Side-chain swaps in an antibody Fv modelled against amicyanin

The starting design is an antibody Fv that sits across loops and strands of amicyanin from Rhodanobacter. Structures and outcomes alike come from a prediction model, with nothing measured in the lab.

Target: MKKTMTLPNIRRYGMSCMTACLWLLSATFSVQASTPTQGVDISKMAFRPGDMTVKPGTKVTWTNRDQIPHTVTSKDKGGVLTSQGLDTGDSYSYTFTQPGDYVYFCTVHPFMIGVVHVRK

Starting design: VH: QVQLVQSGGGLVQPGGSLRVSCAASGFTLDDYVMDWVRQAPGKGFEWVGRSISYLDESTTEYAASVRGRFTISRHTSEDLLYLELNTVKTEDTAVYFCARISFKNYGKDYPPNYSGIWGQGTMVTVSS VL: DIQMTQSPSSVSASVGDRVIITCRASQGIVYLLAWYQQKPGRAPRLLIYDASNLESGVPSRFSGRGSGTEFTLTINSLQPEDFATYYCQQYLRTPWTFGGGTKVEIK

Predicted starting complex, target first:
Amino acid sequence: MKKTMTLPNIRRYGMSCMTACLWLLSATFSVQASTPTQGVDISKMAFRPGDMTVKPGTKVTWTNRDQIPHTVTSKDKGGVLTSQGLDTGDSYSYTFTQPGDYVYFCTVHPFMIGVVHVRK
Amino acid sequence: QVQLVQSGGGLVQPGGSLRVSCAASGFTLDDYVMDWVRQAPGKGFEWVGRSISYLDESTTEYAASVRGRFTISRHTSEDLLYLELNTVKTEDTAVYFCARISFKNYGKDYPPNYSGIWGQGTMVTVSS
Amino acid sequence: DIQMTQSPSSVSASVGDRVIITCRASQGIVYLLAWYQQKPGRAPRLLIYDASNLESGVPSRFSGRGSGTEFTLTINSLQPEDFATYYCQQYLRTPWTFGGGTKVEIK
């Protein structure tokens, strides 16, 4: 349903009684901000950046730039980050909606650690 | 019994070289990520470097204070880890510890990046 | 580099006392912090990992708290074997950095 708009009870001096009701009903687009996006490169055995802060609603995309496989996996069991193995050039994305601190690592190289801080 | 037994060390003049050794017992060294950590007399700890057995030696990590001067290597068939100290300075004087970090494949769980298994320490004194 | 600052540098205490040691990180490390005990001439002993989890074999009188930038180690009833130096360590990012230590001495 197009949200919009009612034509208004707006009066204008100088308009005849039938002047279009188009007048002040410009379609005010509430420009929905596009989904914010942020990138993380996986290169040289590290997440780059390894520490980032985003707002709720941000889509984060990890891209493997190394010639060996990596994963993006939540530290906490049952966590939201659960990538498959990422070969060179592969990507994994997740949209963060809940505030909090999200610690993750690579299951192939478990000392590779990253964190996403989700803050209003 | 899992343990790390260290040897080597001693007195060395500034600009000199020496090697400290770390022997794994009760486990296979090649299966683990290993660190060197040092403690200057009366001071806290400083991480020195990390050896990852299943990766190219070009990925061996070093603290900025020792990069280019120290080399970590392994003799994997003998379960030995080495730290070679070259071009040493007086600020390199410390007890050097090897530490076992994590199994190379810790399953799907997050492994420790801290250590419950340390060698006994080896004193290196840099003095003229 | 993430700097770790411990306080106090030393404390004199008696058996049975409650001792609190503080560690502060120069930037947020979430809960990625360990506590170690070290006696003279010995290797460190791991006590606490992930800020609050007791290592196997460590007595329950030891506890850890904190997240972000401020962390504490508490010894609830000091025992004779607890006179030692205590260190924190962060492991969010290399270089792995340690606090300067807190020496717990007999009064």

Binder residues carry H: (heavy) or L: (light), target residues have no prefix, and numbering is sequential along each chain. The heavy chain covers a largely hydrophobic patch including Met45, Phe105, Pro110, Phe111 and Ile113. The light chain rests on Val103 and Val115 and forms salt bridges with Lys75 and Asp51. Each round is compared with the reference, the best design so far.

Round 1 tests H:p.Tyr110Asp + L:p.Leu32Tyr + L:p.Arg93Glu. H:Tyr110 lies against Lys75, Phe105 and Ile113, L:Leu32 meets Lys75, and L:Arg93 touches Gly50 and pairs with Asp51. The variant is far less likely to bind, by the model, and is dropped. It cannot be placed reliably. Repulsion between L:Glu93 and Asp51 is plausible, but no swap is isolated.

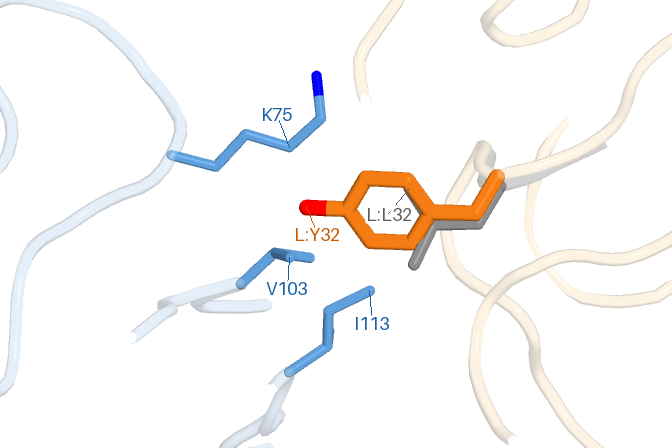
L:p.Leu32Tyr is overlaid on the earlier pose near Lys75, Val103 and Ile113, with the old side chain gray, the new orange and target residues blue. Throughout, dashed lines are the polar contacts of just the one model drawn; the text counts only contacts that most of the models share.

Round 2, H:p.Tyr54Ile + H:p.Tyr110Gly, replaces the CDR-H2 tyrosine on His109 and the CDR-H3 tyrosine on Lys75, Phe105 and Ile113. It performs about equally in silico, so the reference stays. In a shifted pose, H:Ile54 meets Met45, H:Gly110 only grazes the target, and L:Leu32 gains Val103 and Ile113, perhaps offsetting the missing rings.

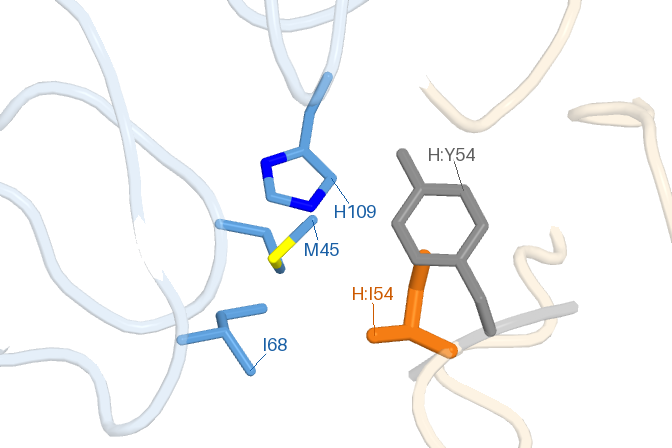
H:p.Tyr54Ile appears in the new pose with Met45, Ile68 and His109.

Round 3 makes L:p.Val30Arg in CDR-L1, where valine rests on strand residues Asp101, Val103 and Val115. The swap is expected to reduce affinity greatly and is discarded. No dependable pose emerges. Despite the nearby aspartate, this site probably cannot accommodate a long, charged side chain.

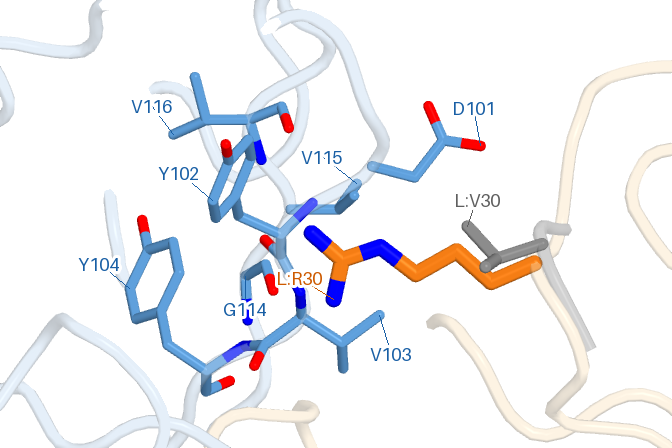
L:p.Val30Arg is overlaid on the earlier pose beside Asp101, Val103, Val115 and their neighbours.

Round 4 combines H:p.Phe103Ala + L:p.Tyr91Asn. The CDR-H3 phenylalanine has no lasting target contact, and the CDR-L3 tyrosine just brushes Ile113. The pair outperforms the reference in silico and replaces it. Neither new residue holds the target, but the pose shifts: H:Asn113 hydrogen-bonds to the Phe111 backbone, H:Ile52 reaches Met45 and L:Tyr31 settles against Asp76, while H:Leu55, H:Tyr110 and H:Pro111 lose some packing. Removing bulk may let the loops reseat.

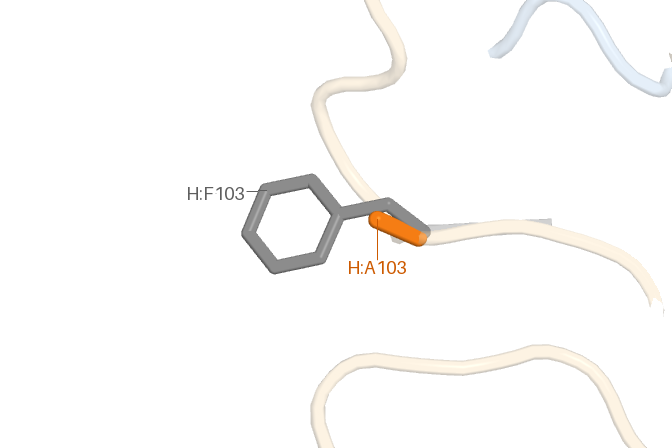
H:p.Phe103Ala appears in the new pose, with no target residue near enough to draw.

Round 5 applies H:p.Tyr54Met + H:p.Leu55Asp + H:p.Glu57Leu to CDR-H2 positions that, in this reference, lack stable contacts. The variant is superior by the score and is carried forward. H:Met54 lies on Met45 and Phe111, H:Asp55 touches Ile68 and hydrogen-bonds to His109, and H:Leu57 covers Met45, Asp66 and Ile68. Nonpolar cover plus a partner for the histidine probably helps, although individual contributions are unresolved.

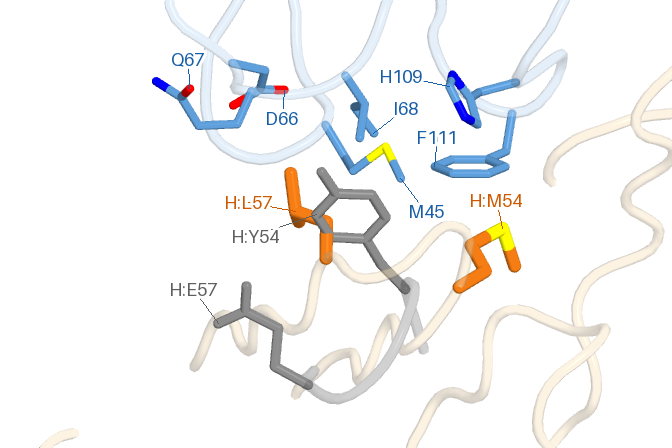
H:p.Tyr54Met + H:p.Glu57Leu are shown with Met45, Asp66, Ile68, His109 and Phe111.

Round 6 tests H:p.Asn105Ser + L:p.Gln27Ser + L:p.Asp50Lys. H:Asn105 grazes Val108, L:Gln27 hydrogen-bonds to Asp51, and L:Asp50 forms the salt bridge with Lys75. The variant underperforms severely in silico and is dropped. It docks differently, with L:Ser27 skimming Gln84 and the other new residues disengaged. Losing both polar links and presenting lysine to Lys75 may disfavor the earlier pose.

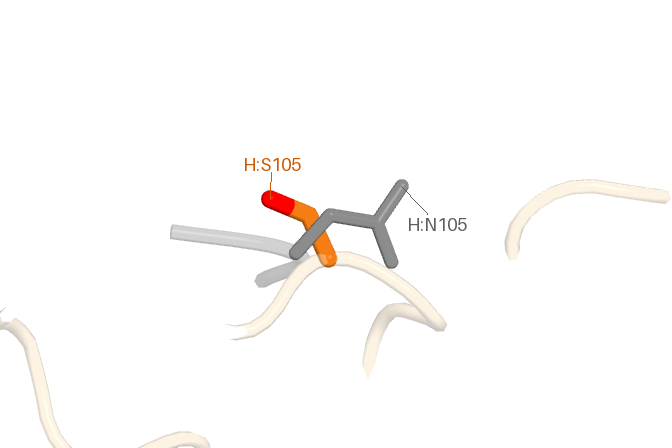
H:p.Asn105Ser appears in the new pose, with no target residue in drawing range.

Round 7 changes only the CDR-L2 partner of Lys75, through L:p.Asp50Tyr. The result is inferior by the score and is not kept. The pose again differs, putting L:Tyr50 on Ile68. Both replacements tried here remove the acid, suggesting that its salt bridge helps orient the Fv.

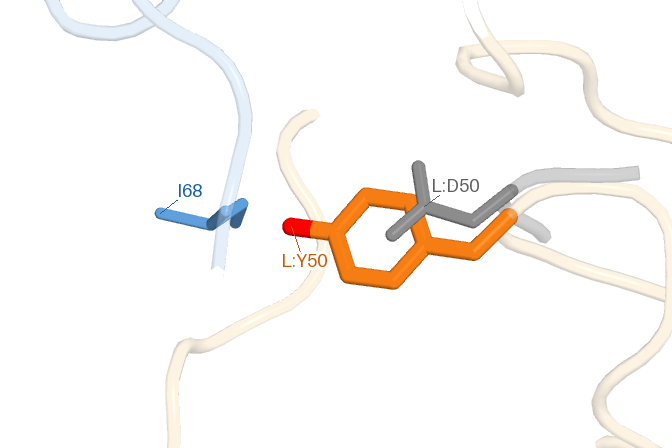
L:p.Asp50Tyr appears in the new pose beside Ile68.

Round 8 makes L:p.Arg93Lys at the CDR-L3 salt bridge to Asp51. Predicted affinity is about unchanged, and arginine stays. Lysine lies against Asp51 and preserves the bridge, so either positive side chain appears adequate.

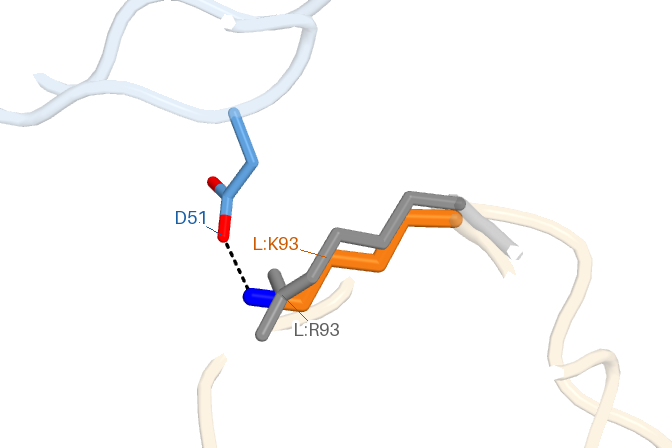
L:p.Arg93Lys is shown with Asp51.

Round 9 introduces H:p.Pro112Ser in CDR-H3, where proline leans on Pro110. This swap is expected to enhance affinity and joins the reference. The serine backbone hydrogen-bonds to the Pro110 backbone, H:Tyr110 gains a hydrogen bond to Lys75, and H:Pro111 gains Lys75 and Phe105. Unlike proline, serine has a backbone NH to donate and more freedom, which may improve the whole loop's fit.

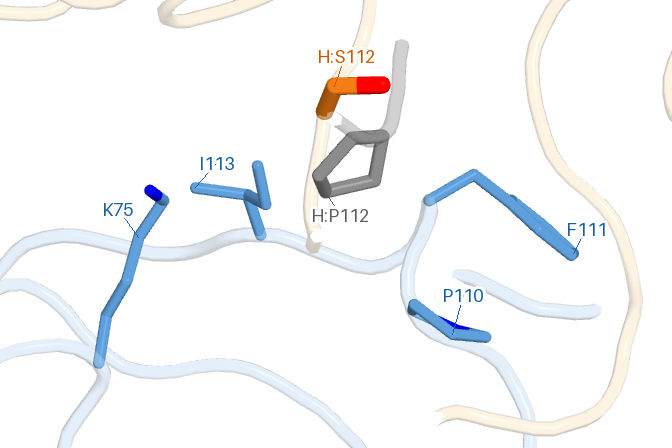
H:p.Pro112Ser is shown with Lys75, Pro110, Phe111 and Ile113.

Round 10 tries H:p.Lys104Tyr + H:p.Ser112Val. The lysine brushes Pro110, and the serine bonds to its backbone. By the model, the variant is less likely to bind, so the reference holds. H:Tyr104 rests on Pro110 and H:Val112 on Phe111 and Ile113, but the backbone bond and the H:Tyr110 bond to Lys75 disappear. Branched valine may distort the loop, though it is not tested alone.

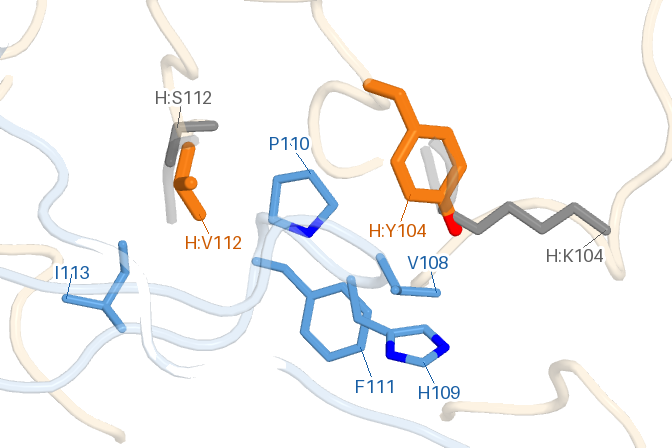
H:p.Lys104Tyr + H:p.Ser112Val are shown with Val108, His109, Pro110, Phe111 and Ile113.

Round 11 combines H:p.Ile52Thr + H:p.Thr59Arg + L:p.Tyr31Phe. H:Ile52 contacts Met45 and Phe111, H:Thr59 meets Lys44, and L:Tyr31 lies along Lys75, Asp76 and Val103, hydrogen-bonding to Asp76. The set is far inferior by the score and is discarded. H:Thr52 loses Met45, H:Arg59 approaches the like-charged Arg48, and L:Phe31, lacking a hydroxyl, loses Asp76. Contacts elsewhere with Asp66, Lys75 and Asp51 also lapse. Any of these could contribute.

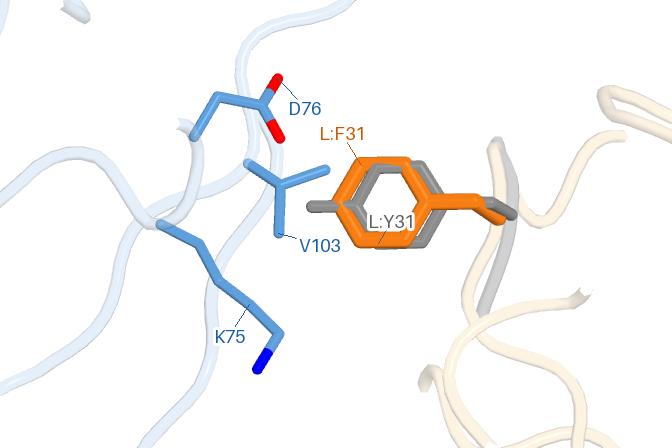
L:p.Tyr31Phe is shown with Lys75, Asp76 and Val103.

Round 12, H:p.Pro111Met + L:p.Tyr31Glu, replaces the proline on Lys75, Phe105 and Pro110 and the tyrosine bonded to Asp76. It underperforms by a wide margin in silico and is dropped. Methionine trades Pro110 for Val103 and Ile113, while glutamate disengages, possibly repelled by Asp76. H:Asn105 gains a backbone bond to Val108, but H:Tyr110 and H:Ser112 lose their hydrogen bonds. This round and the previous one both implicate L:Tyr31 without isolating it.

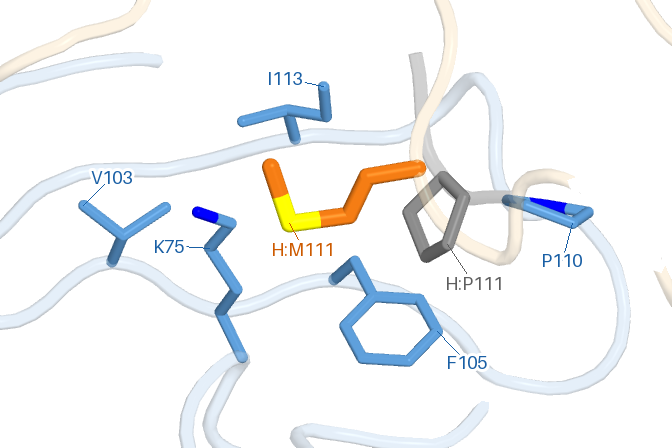
H:p.Pro111Met is shown with Lys75, Val103, Phe105, Pro110 and Ile113.

Round 13 tests H:p.Val33Pro + L:p.Glu55Gln. The CDR-H1 valine touches Phe111, and the CDR-L2 glutamate has no persistent contact. The variant is about as likely to bind, by the model, and is not adopted. Proline still meets Phe111 and glutamine remains unengaged, which probably explains the tie.

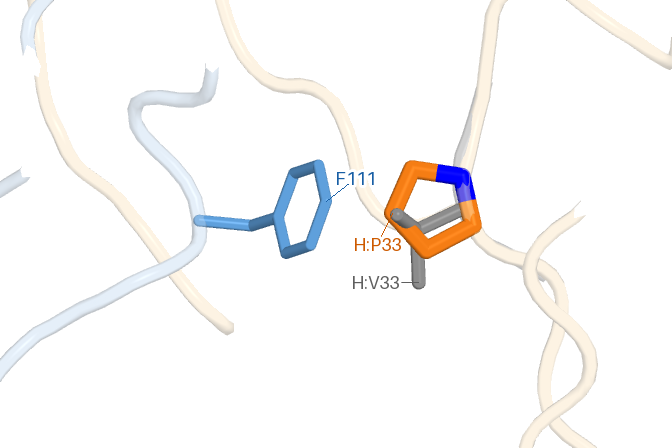
H:p.Val33Pro is shown with Phe111.

Round 14 makes H:p.Asn105Phe in CDR-H3, where asparagine skims Thr107, Val108 and Pro110. The designs are comparable by the score, and the reference stays. The ring lies against Met45, His109 and Phe111, and the contacts do not explain why this brings no gain.

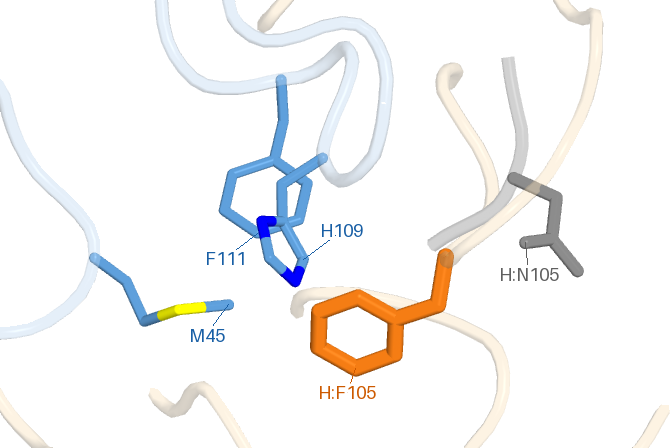
H:p.Asn105Phe appears in the new pose with Met45, His109 and Phe111.

Round 15 applies H:p.Val33Pro + H:p.Lys104Tyr + H:p.Tyr106Glu. The valine contacts Phe111, the lysine grazes Pro110, and the tyrosine grazes Thr107 and Pro110. Little change in affinity is expected, and the swaps are not kept. H:Pro33 retains Phe111, H:Tyr104 rests on Pro110, and H:Glu106 finds no stable partner. H:Tyr110 and H:Ser112 lose their hydrogen bonds here too, so those bonds alone are unlikely to explain rounds 9, 10 and 12.

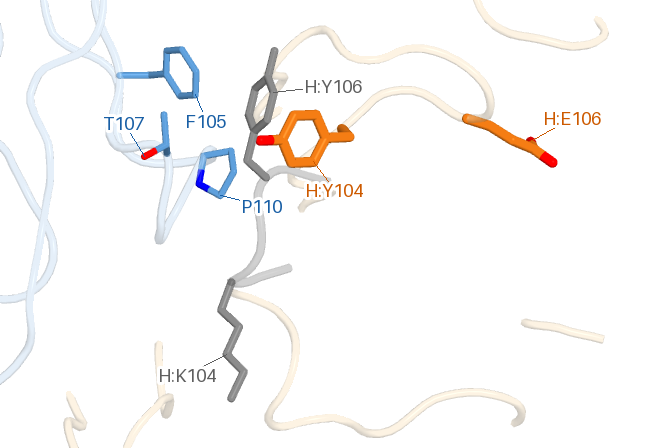
H:p.Lys104Tyr + H:p.Tyr106Glu appear in the new pose with Phe105, Thr107 and Pro110.

The best design is the round 9 reference, carrying H:p.Tyr54Met + H:p.Leu55Asp + H:p.Glu57Leu + H:p.Phe103Ala + H:p.Pro112Ser + L:p.Tyr91Asn. It far outperforms the starting design in silico, and its interface is predicted with confidence.

Final design: VH: QVQLVQSGGGLVQPGGSLRVSCAASGFTLDDYVMDWVRQAPGKGFEWVGRSISMDDLSTTEYAASVRGRFTISRHTSEDLLYLELNTVKTEDTAVYFCARISAKNYGKDYPSNYSGIWGQGTMVTVSS VL: DIQMTQSPSSVSASVGDRVIITCRASQGIVYLLAWYQQKPGRAPRLLIYDASNLESGVPSRFSGRGSGTEFTLTINSLQPEDFATYYCQQNLRTPWTFGGGTKVEIK

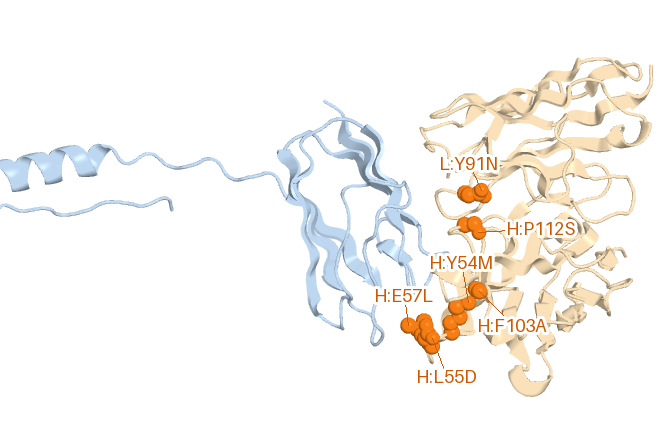
The final complex shows the target in pale blue, the binder in pale orange and side chains differing from the start as orange spheres.

Against this target, the predictions favor nonpolar cover of Met45, Ile68 and Phe111, supplied by H:Val33, H:Ile52, H:Met54 and H:Leu57, with H:Asp55 as a polar partner for His109. In CDR-H3 they favor H:Pro111 against Phe105, followed by H:Ser112 and H:Asn113 engaging the backbone of Pro110 and Phe111. The smaller H:Ala103 and L:Asn91 are favored as a pair.

On the light chain, they favor compact, hydrophobic L:Val30 on the strands, the ring and hydroxyl of L:Tyr31 at Lys75 and Asp76, acidic L:Asp50 opposite Lys75, and arginine or lysine at L:93 opposite Asp51. They argue against a long, charged residue at L:30 and against removing the acid at L:50. Less certainly, because the swaps come in groups, they disfavor valine at H:112 and like charges facing Asp51, Asp76 or Arg48. Extra packing alone does not reliably raise predicted affinity.